The target is Cupin, a bacterial protein.

Target sequence: MENFCKLADAMQFGAEKMKKTGLFETERLFCDVYCFEPGQSQSPHTHEGSDKIYFVVQGKGRFQIGDEGRELGEQEIAIAPSGQRHGVTNPGPERLVLLVFMAPKPSH

Starting nanobody, numbered sequentially along the chain: QVQLQESGGGLVQAGGSLRLSCAASGSNIRIDHATWYRQAPGKQREWVATMFSDDPKYYASSVEGRFTLSRDNAKNTVYLQMNSLKPEDTAVYYCNLHINGVEYWGQGTQVTVSS

Folding the sequences together gives this model.
């Protein structure tokens, strides 16, 4: 595993669906970059026993965490704790890039 | 089983208006958010507008001020009101709904704006 990377080198966008690209992964966590064209989303879901952190690198994202929806822009952070339903959509008009951490790694 | 039905397209003169509808049918329908895309011949599909269940709405700069999203929750329907139409708005319009965490696409409806 490389110990250093540039996030920009890992950014990939899909025409049909958002893209996740792995930056780092250990026994205890993973760290990804998520890239969304306008209107693309990661549908709401839950992870029992794992916390997920989102950091907005570029653009604006609409986050649903538990029963709360909120728009976050560059340098803003959200956490989805264990068991909380969460999802994110790029509401547009620009591309959205997120740095994403999850620990511990979810089982399945 | 969820099914989408798009309607409201057609031929209209520049400056005119159309209202597109995207209706979901099936059991236990909860629309999480809705997106409209459009695709003109020979061009890439273009994002037009997005609406969330708690009512935030977002528009592409090319349509802002002219197009308006709305919804009727009782009918599980999302609408795109298109005013002040221009020939550049000519495209097939696609509805994309996320319903109970699952993505669905409409078949597309043609909008043609004549000068």
């Amino acid at each position: 595993m490389e110990n250093f990377c540039k996030l920009a080198d890992a950014m990939q966008f899909g025409a049909e669906k958002m893209k996740k690209t792995g930056l780092f992964e250990t026994e205890r966590l993973f760290c990804d970059v998520y890239c969304f064209e306008p209107g693309q989303s990661q549908s709401p879901h839950t992870h029992e026993g794992s916390d997920k952190i989102y950091f907005v690198v570029q653009g604006k994202g609409r986050f649903q965490i538990g029963d709360e929806g909120r728009e976050l822009g560059e340098q803003e952070i959200a956490i989805a704790p264990s068991g909380q339903r969460h999802g994110v959509t790029n509401p547009g008009p620009e591309r959205l890039v997120l740095l994403v951490f999850m620990a511990p790694k979810p089982s399945h | 089983q969820v099914q989408l039905q798009e309607s409201g397209g057609g031929l209209v003169q520049a400056g005119g208006s159309l209202r597109l509808s995207c209706a979901a049918s099936g059991s236990n329908i909860r629309i999480d958010h809705a997106t409209w895309y459009r695709q003109a011949p020979g061009k890439q599909r273009e994002w037009v507008a997005t609406m969330f269940s708690d009512d935030p709405k977002y528009y592409a700069s090319s349509v802002e001020g002219r197009f308006t999203l709305s919804r009727d929750n009782a009918k599980n329907t999302v609408y795109l009101q298109m005013n002040s139409l221009k020939p550049e708005d000519t495209a097939v319009y696609y509805c994309n709904l996320h319903i109970n965490g699952v993505e669905y696409w409409g078949q597309g409806t043609q909008v043609t704006v004549s000068s």

All structures and outcomes described here were computed from models of the interface, not measured.

## Candidate 1: A34G

The mutation A34G, in the binder's CDR1, left predicted binding essentially unchanged. Neither the starting design nor this variant, one methyl group smaller, could be placed reliably on the target, so there were no contacts to compare. The starting design was kept.

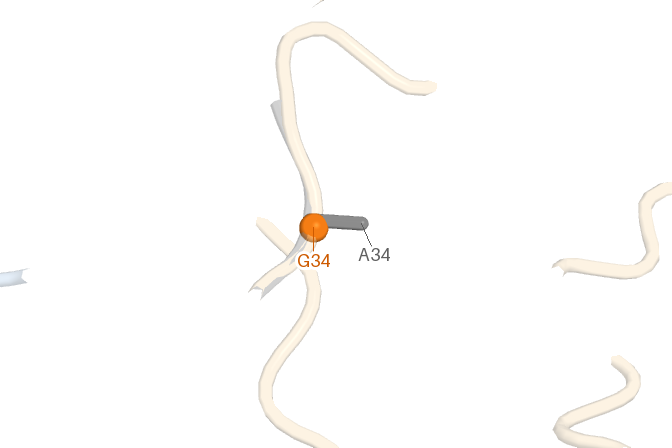
The A34G site, with the old side chain in gray and the new residue in orange; target residues, blue in other close-ups, are too distant to appear. Each close-up shows one of several predicted models, with close polar atoms joined by dashes; the description keeps to bonds found in a majority of the models.

## Candidate 2: F52Y and G101Y

Together, F52Y in CDR2 and G101Y in CDR3 lowered predicted affinity. One added a hydroxyl to an aromatic ring, and the other replaced a flexible glycine with a bulky residue. With no dependable model of either complex, the loss could not be traced to a contact, and neither mutation could be singled out.

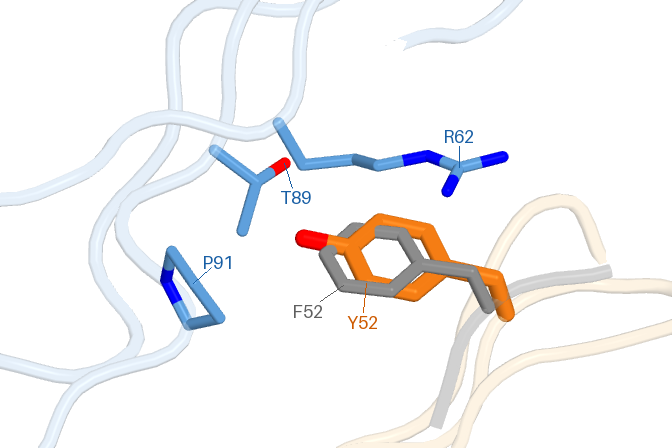
F52Y, shown with target residues Arg62, Thr89 and Pro91.

## Candidate 3: H98R

H98R, in CDR3, was disfavored by the calculation. Arginine is longer than histidine and more consistently positive, but the binder's placement remained uncertain, leaving no structural explanation.

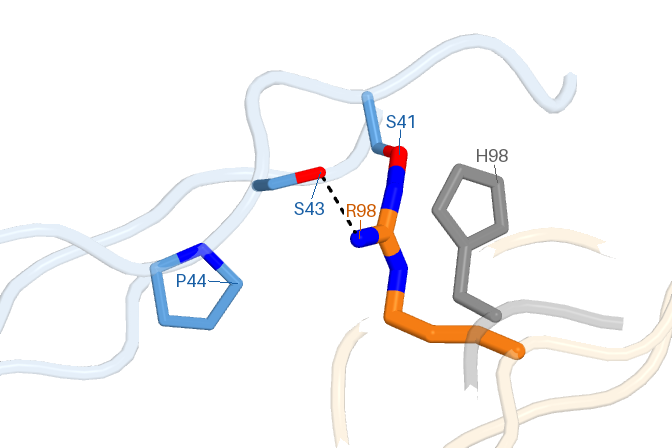
H98R, with Ser41, Ser43 and Pro44 of the target.

## Candidate 4: D54N

The CDR2 mutation D54N was predicted to be harmful. It removed a negative charge while roughly preserving shape, which suggested that the charge was useful, although no trustworthy contacts were available to confirm this. The starting sequence remained the best design so far.

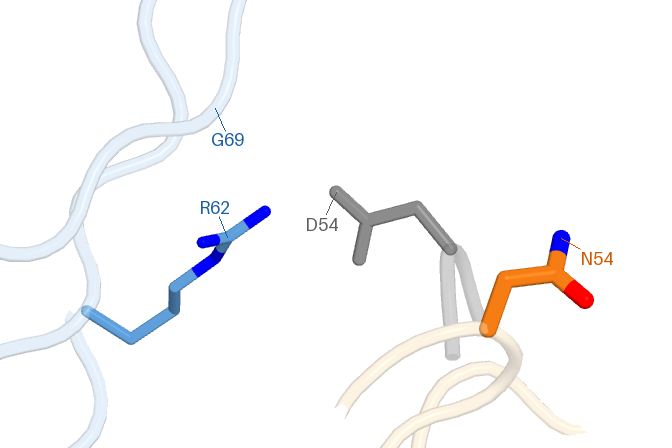
D54N, with the target's Arg62 and Gly69.

## Candidate 5: G101D

With G101D in CDR3, predicted binding was improved. For the first time, the nanobody took up a well-defined position on the target. Where glycine had offered no side chain, the binder's Asp101 rested against target Pro44 and formed a salt bridge with target Arg85. This pairing of opposite charges plausibly anchored the loop. The candidate became the best design so far, and G101D was carried forward.

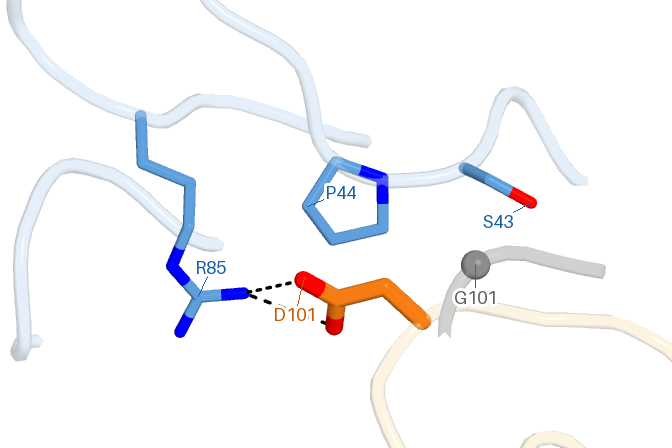
G101D, shown with target Ser43, Pro44 and Arg85.

## Candidate 6: T50V

T50V, in CDR2, reduced predicted binding relative to the G101D design. The binder's Thr50 had both lain against target Pro91 and hydrogen-bonded to its backbone. Valine, similar in shape but with a methyl in place of the hydroxyl, kept only the packing. In this setting it probably gave up a polar contact without adding enough nonpolar surface to compensate.

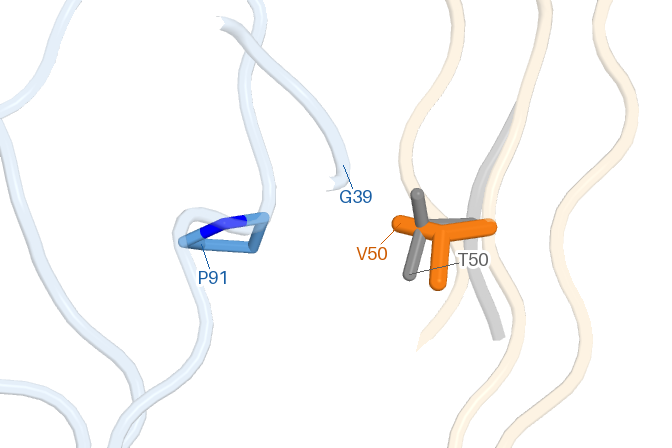
T50V, with Gly39 and Pro91 of the target.

## Candidate 7: Y58I

Y58I, also in CDR2, was strongly disfavored by the calculation. The binder's Tyr58 had made a hydrogen bond to target Glu71 and packed against target Pro91; with isoleucine, the model no longer settled on a binding arrangement. Tyrosine appeared to suit this site because it offers both a flat ring for proline and a hydroxyl for a carboxylate. Isoleucine has neither.

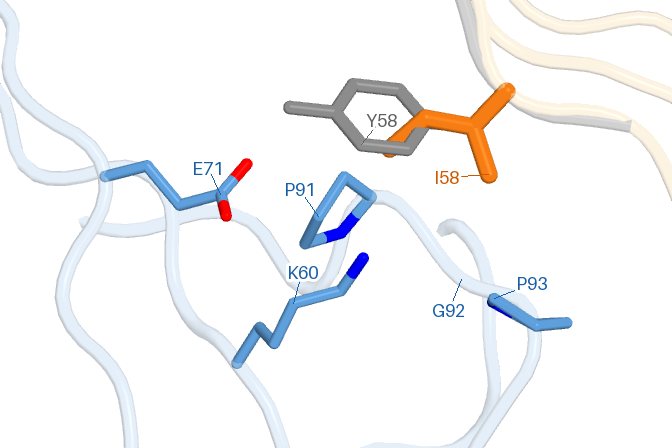
Y58I overlaid on the earlier design's pose, with target Lys60, Glu71 and Pro91 to Pro93.

## Candidate 8: T50I and Y58L

When T50I and Y58L were combined, predicted affinity was much lower. The pair removed the hydroxyls through which binder Thr50 had bonded to the target's Pro91 backbone and binder Tyr58 to the target's Glu71, and no reliable complex emerged. Given candidate 7, losing the tyrosine might have been sufficient, so the effect of T50I itself could not be judged.

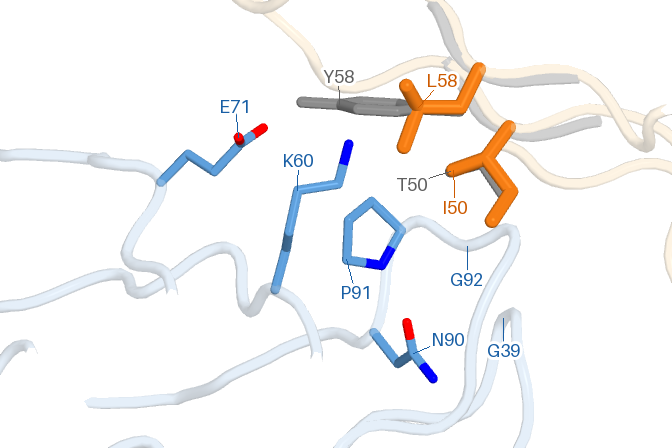
T50I and Y58L superimposed on the earlier design's pose, with target residues including Gly39, Glu71 and Pro91.

## Candidate 9: H33R and T50F

Pairing H33R in CDR1 with T50F in CDR2 was predicted to be very harmful. The binder's His33 had packed against target Thr89, and its Thr50 against target Pro91. Both replacements were larger, and the binder's position became uncertain. Crowding was one possible cause, but the two effects could not be separated.

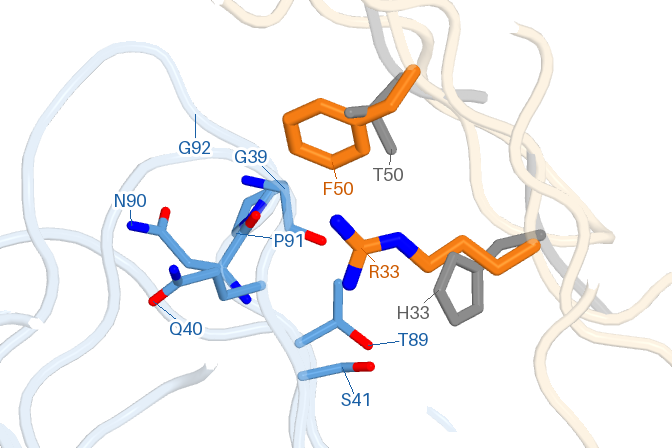
H33R and T50F placed on the earlier design's pose, with target residues including Gly39, Thr89 and Pro91.

## Candidate 10: Y58K and D101S

The double mutation Y58K and D101S sharply reduced predicted binding. It removed both the aromatic ring that had met target Pro91 and the charge that had paired with target Arg85. Lysine might in principle have attracted target Glu71, but the variant had no credible binding geometry to show such a contact.

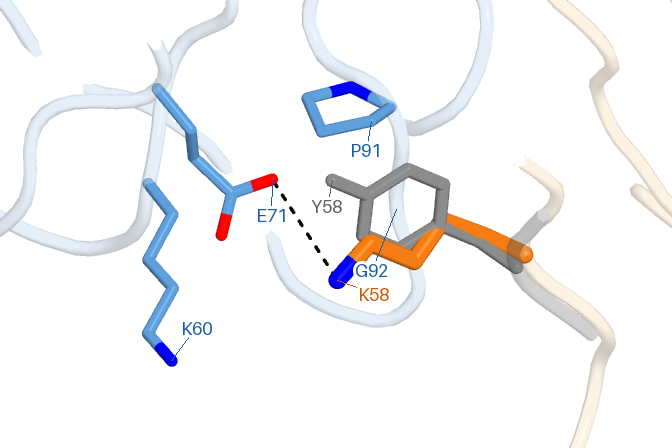
Y58K, with the target's Lys60, Glu71, Pro91 and Gly92.

## Candidate 11: D101S

On its own, D101S lowered predicted affinity, though less severely than the preceding pair. The binder's Ser101 still lay against target Pro44 and used its backbone to hydrogen-bond to target Ser43, but the salt bridge to target Arg85 gave way to a hydrogen bond.

Elsewhere, binder Thr50 lost both its packing and its hydrogen bond with target Pro91. A potentially repulsive approach between binder Arg30 and target Arg85 also disappeared, apparently without offsetting these losses. The comparison implied that Y58K had added to the damage in candidate 10.

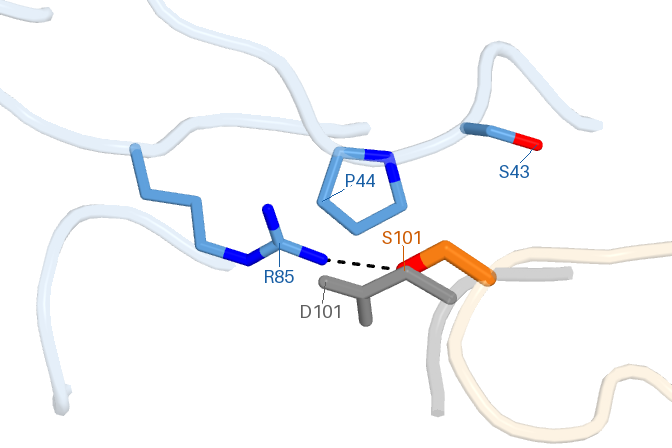
D101S, shown with Ser43, Pro44 and Arg85 of the target.

## Candidate 12: D101N

D101N was heavily disfavored by the calculation. Asparagine resembles aspartate in shape but cannot form a salt bridge with target Arg85, and the complex became poorly defined. Both neutral replacements thus pointed to the value of a negative charge at binder position 101, although the contacts did not explain why asparagine fared worse than serine. The G101D design remained the best design so far.

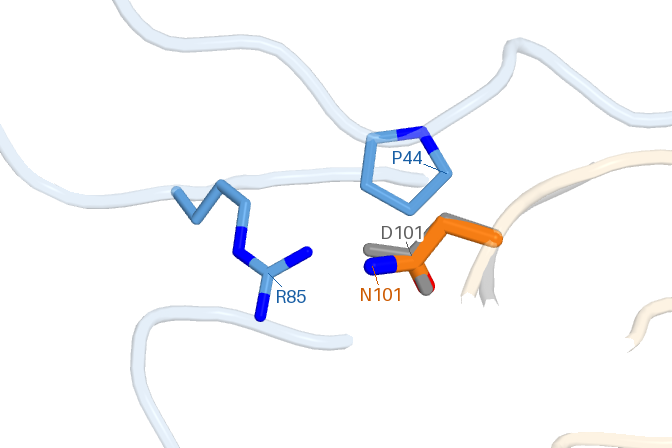
D101N, with target Pro44 and Arg85.

## Candidate 13: T35Q

T35Q, in CDR1, was predicted to be helpful. The binder's Thr35 had only grazed target Gly39, whereas Gln35 packed against it and hydrogen-bonded to its backbone. Glycine leaves its backbone accessible, and the longer glutamine probably supplied the reach needed to use it. The hydrogen bond from binder Thr50 to target Pro91 was lost, but the balance was favorable, and T35Q joined G101D in the best design so far.

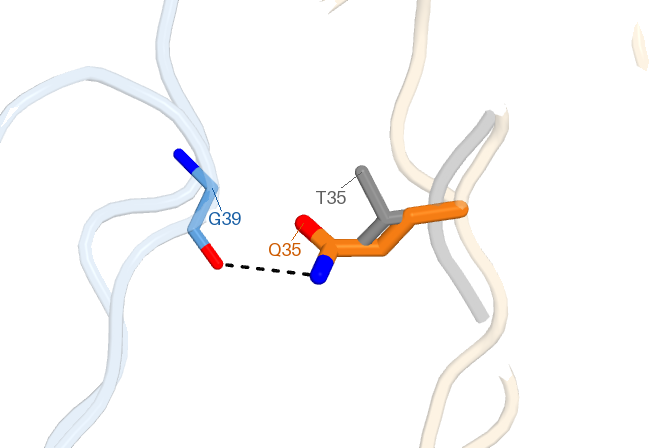
T35Q, with Gly39 of the target.

## Candidate 14: F52T

With F52T in CDR2, predicted affinity was far lower than that of the new best design. The binder's Phe52 had lain across target Arg62, Thr89 and Pro91. A small, branched threonine presumably could not cover this broad patch, and the variant could not be positioned with confidence.

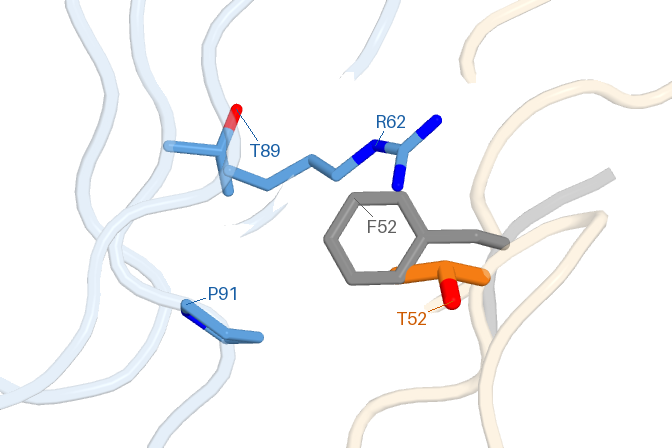
F52T, shown with target Arg62, Thr89 and Pro91.

## Candidate 15: F52Y

F52Y, this time made alone, greatly reduced predicted binding. Tyrosine retained the ring that had contacted target Arg62, Thr89 and Pro91, yet no reliable complex was obtained. Its hydroxyl may have lacked room or a hydrogen-bonding partner. Together with F52T, this suggested a site suited to a large, wholly nonpolar ring, and Phe52 was kept in the binder.

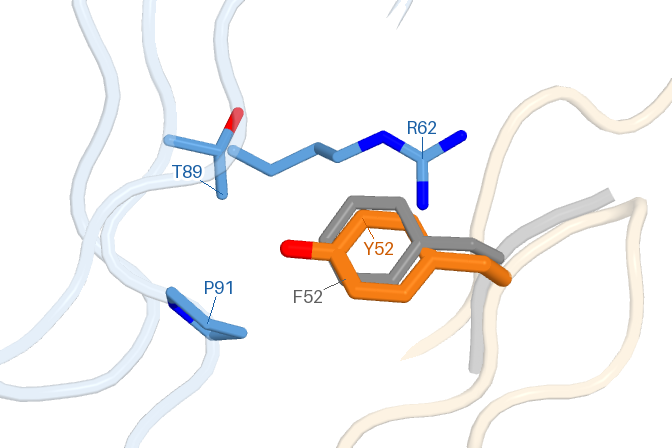
F52Y, with the target's Arg62, Thr89 and Pro91.

## Candidate 16: Y59F

Y59F, in CDR2, was predicted to be harmless but brought no clear gain. Tyrosine and phenylalanine alike made only glancing contact with target Pro93, so the hydroxyl seemed to contribute little to the interface. The mutation was not carried forward.

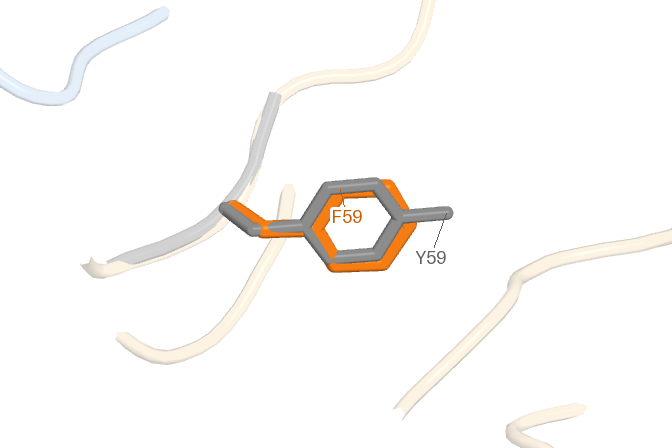
The Y59F site, with no target residue near enough to be drawn.

## Candidate 17: T50I and P56A

The CDR2 mutations T50I and P56A together gave higher predicted affinity. By this stage binder Thr50 had lost its hydrogen bond and merely brushed target Gly39 and Pro91, whereas Ile50 packed against Pro91. This could explain the contrast with T50V: there was now no hydrogen bond to sacrifice, and isoleucine offers more nonpolar surface than valine.

At binder position 56, proline and alanine each made marginal contact with target Arg62, but removing proline might have relaxed the loop, so neither mutation could take sole credit. Packing was lost between binder His33 and target Thr89, and between binder Tyr58 and target Gly92. Both mutations were nevertheless carried into the best design so far.

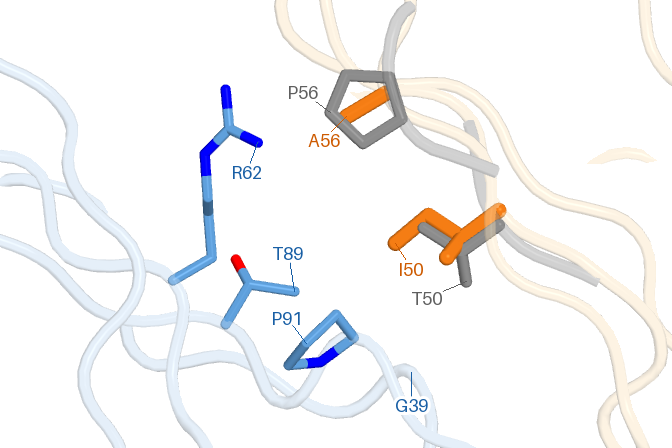
T50I and P56A, with target Gly39, Arg62, Thr89 and Pro91.

## Candidate 18: Q35W and D54E

The combination of Q35W in CDR1 and D54E in CDR2 was strongly disfavored by the calculation. Binder Gln35 had hydrogen-bonded to the backbone of target Gly39, and binder Asp54 had formed a salt bridge with target Arg62. The variant had no well-defined placement. Tryptophan may have been too bulky, or glutamate's extra methylene may have displaced the charge, but neither was tested alone.

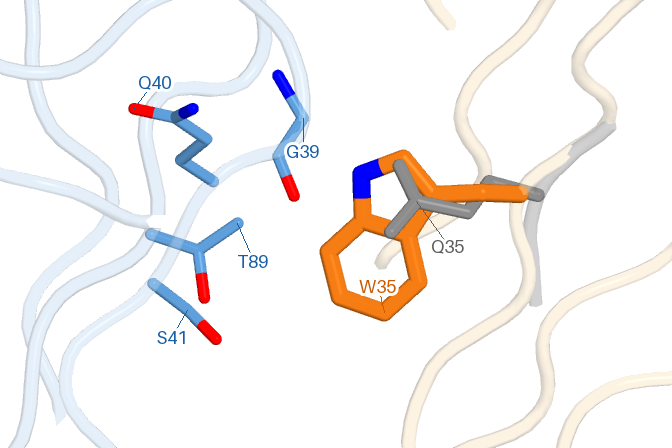
Q35W overlaid on the earlier design's pose, with target Gly39, Gln40, Ser41 and Thr89.

## What the target wants from a binder

The best design overall was candidate 17, which carried T35Q, T50I, P56A and G101D. Its predicted affinity was far higher than that of the starting nanobody, and its interface was modelled with confidence.

Final sequence: QVQLQESGGGLVQAGGSLRLSCAASGSNIRIDHAQWYRQAPGKQREWVAIMFSDDAKYYASSVEGRFTLSRDNAKNTVYLQMNSLKPEDTAVYYCNLHINDVEYWGQGTQVTVSS

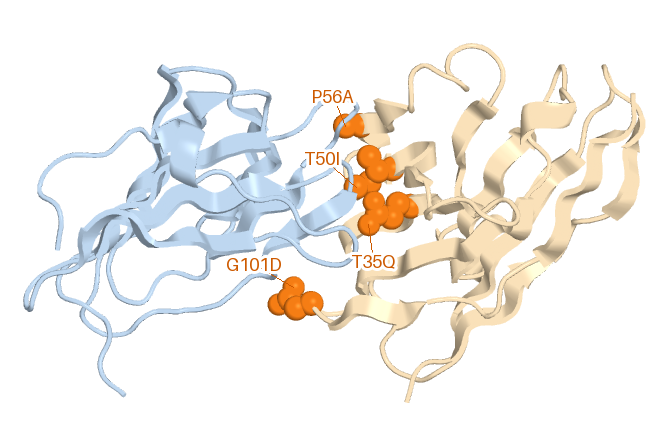
The whole final complex, with the target in pale blue, the binder in pale orange and the side chains that differ from the start as orange spheres.

The predictions favored a binder that gathered aromatic and nonpolar side chains around the target's Pro91 loop. The binder's Trp47, Ile50, Phe52 and Tyr58 all met that proline. Trp47, a framework residue that was never varied, also covered target Pro38, Gly92 and Pro93. Phe52 extended across target Arg62 and Thr89, while Tyr58 lay against target Lys60 and hydrogen-bonded to target Glu71.

Around this core, the calculation favored acidic side chains opposite the target's arginines, with binder Asp101 facing Arg85 and binder Asp54 facing Arg62. At binder position 35 it preferred glutamine, a polar side chain long enough to reach the backbone of target Gly39.

The changes to avoid in the binder, by the same predictions, were neutralizing either aspartate, making position 58 nonaromatic, and shrinking Phe52 or giving it a hydroxyl. Large aromatics at positions 35 and 50 were also disfavored, though only ever alongside another mutation. Position 50 appeared to depend on its setting: valine was disfavored while threonine held a hydrogen bond, whereas isoleucine, together with Ala56, was favored once that bond was gone.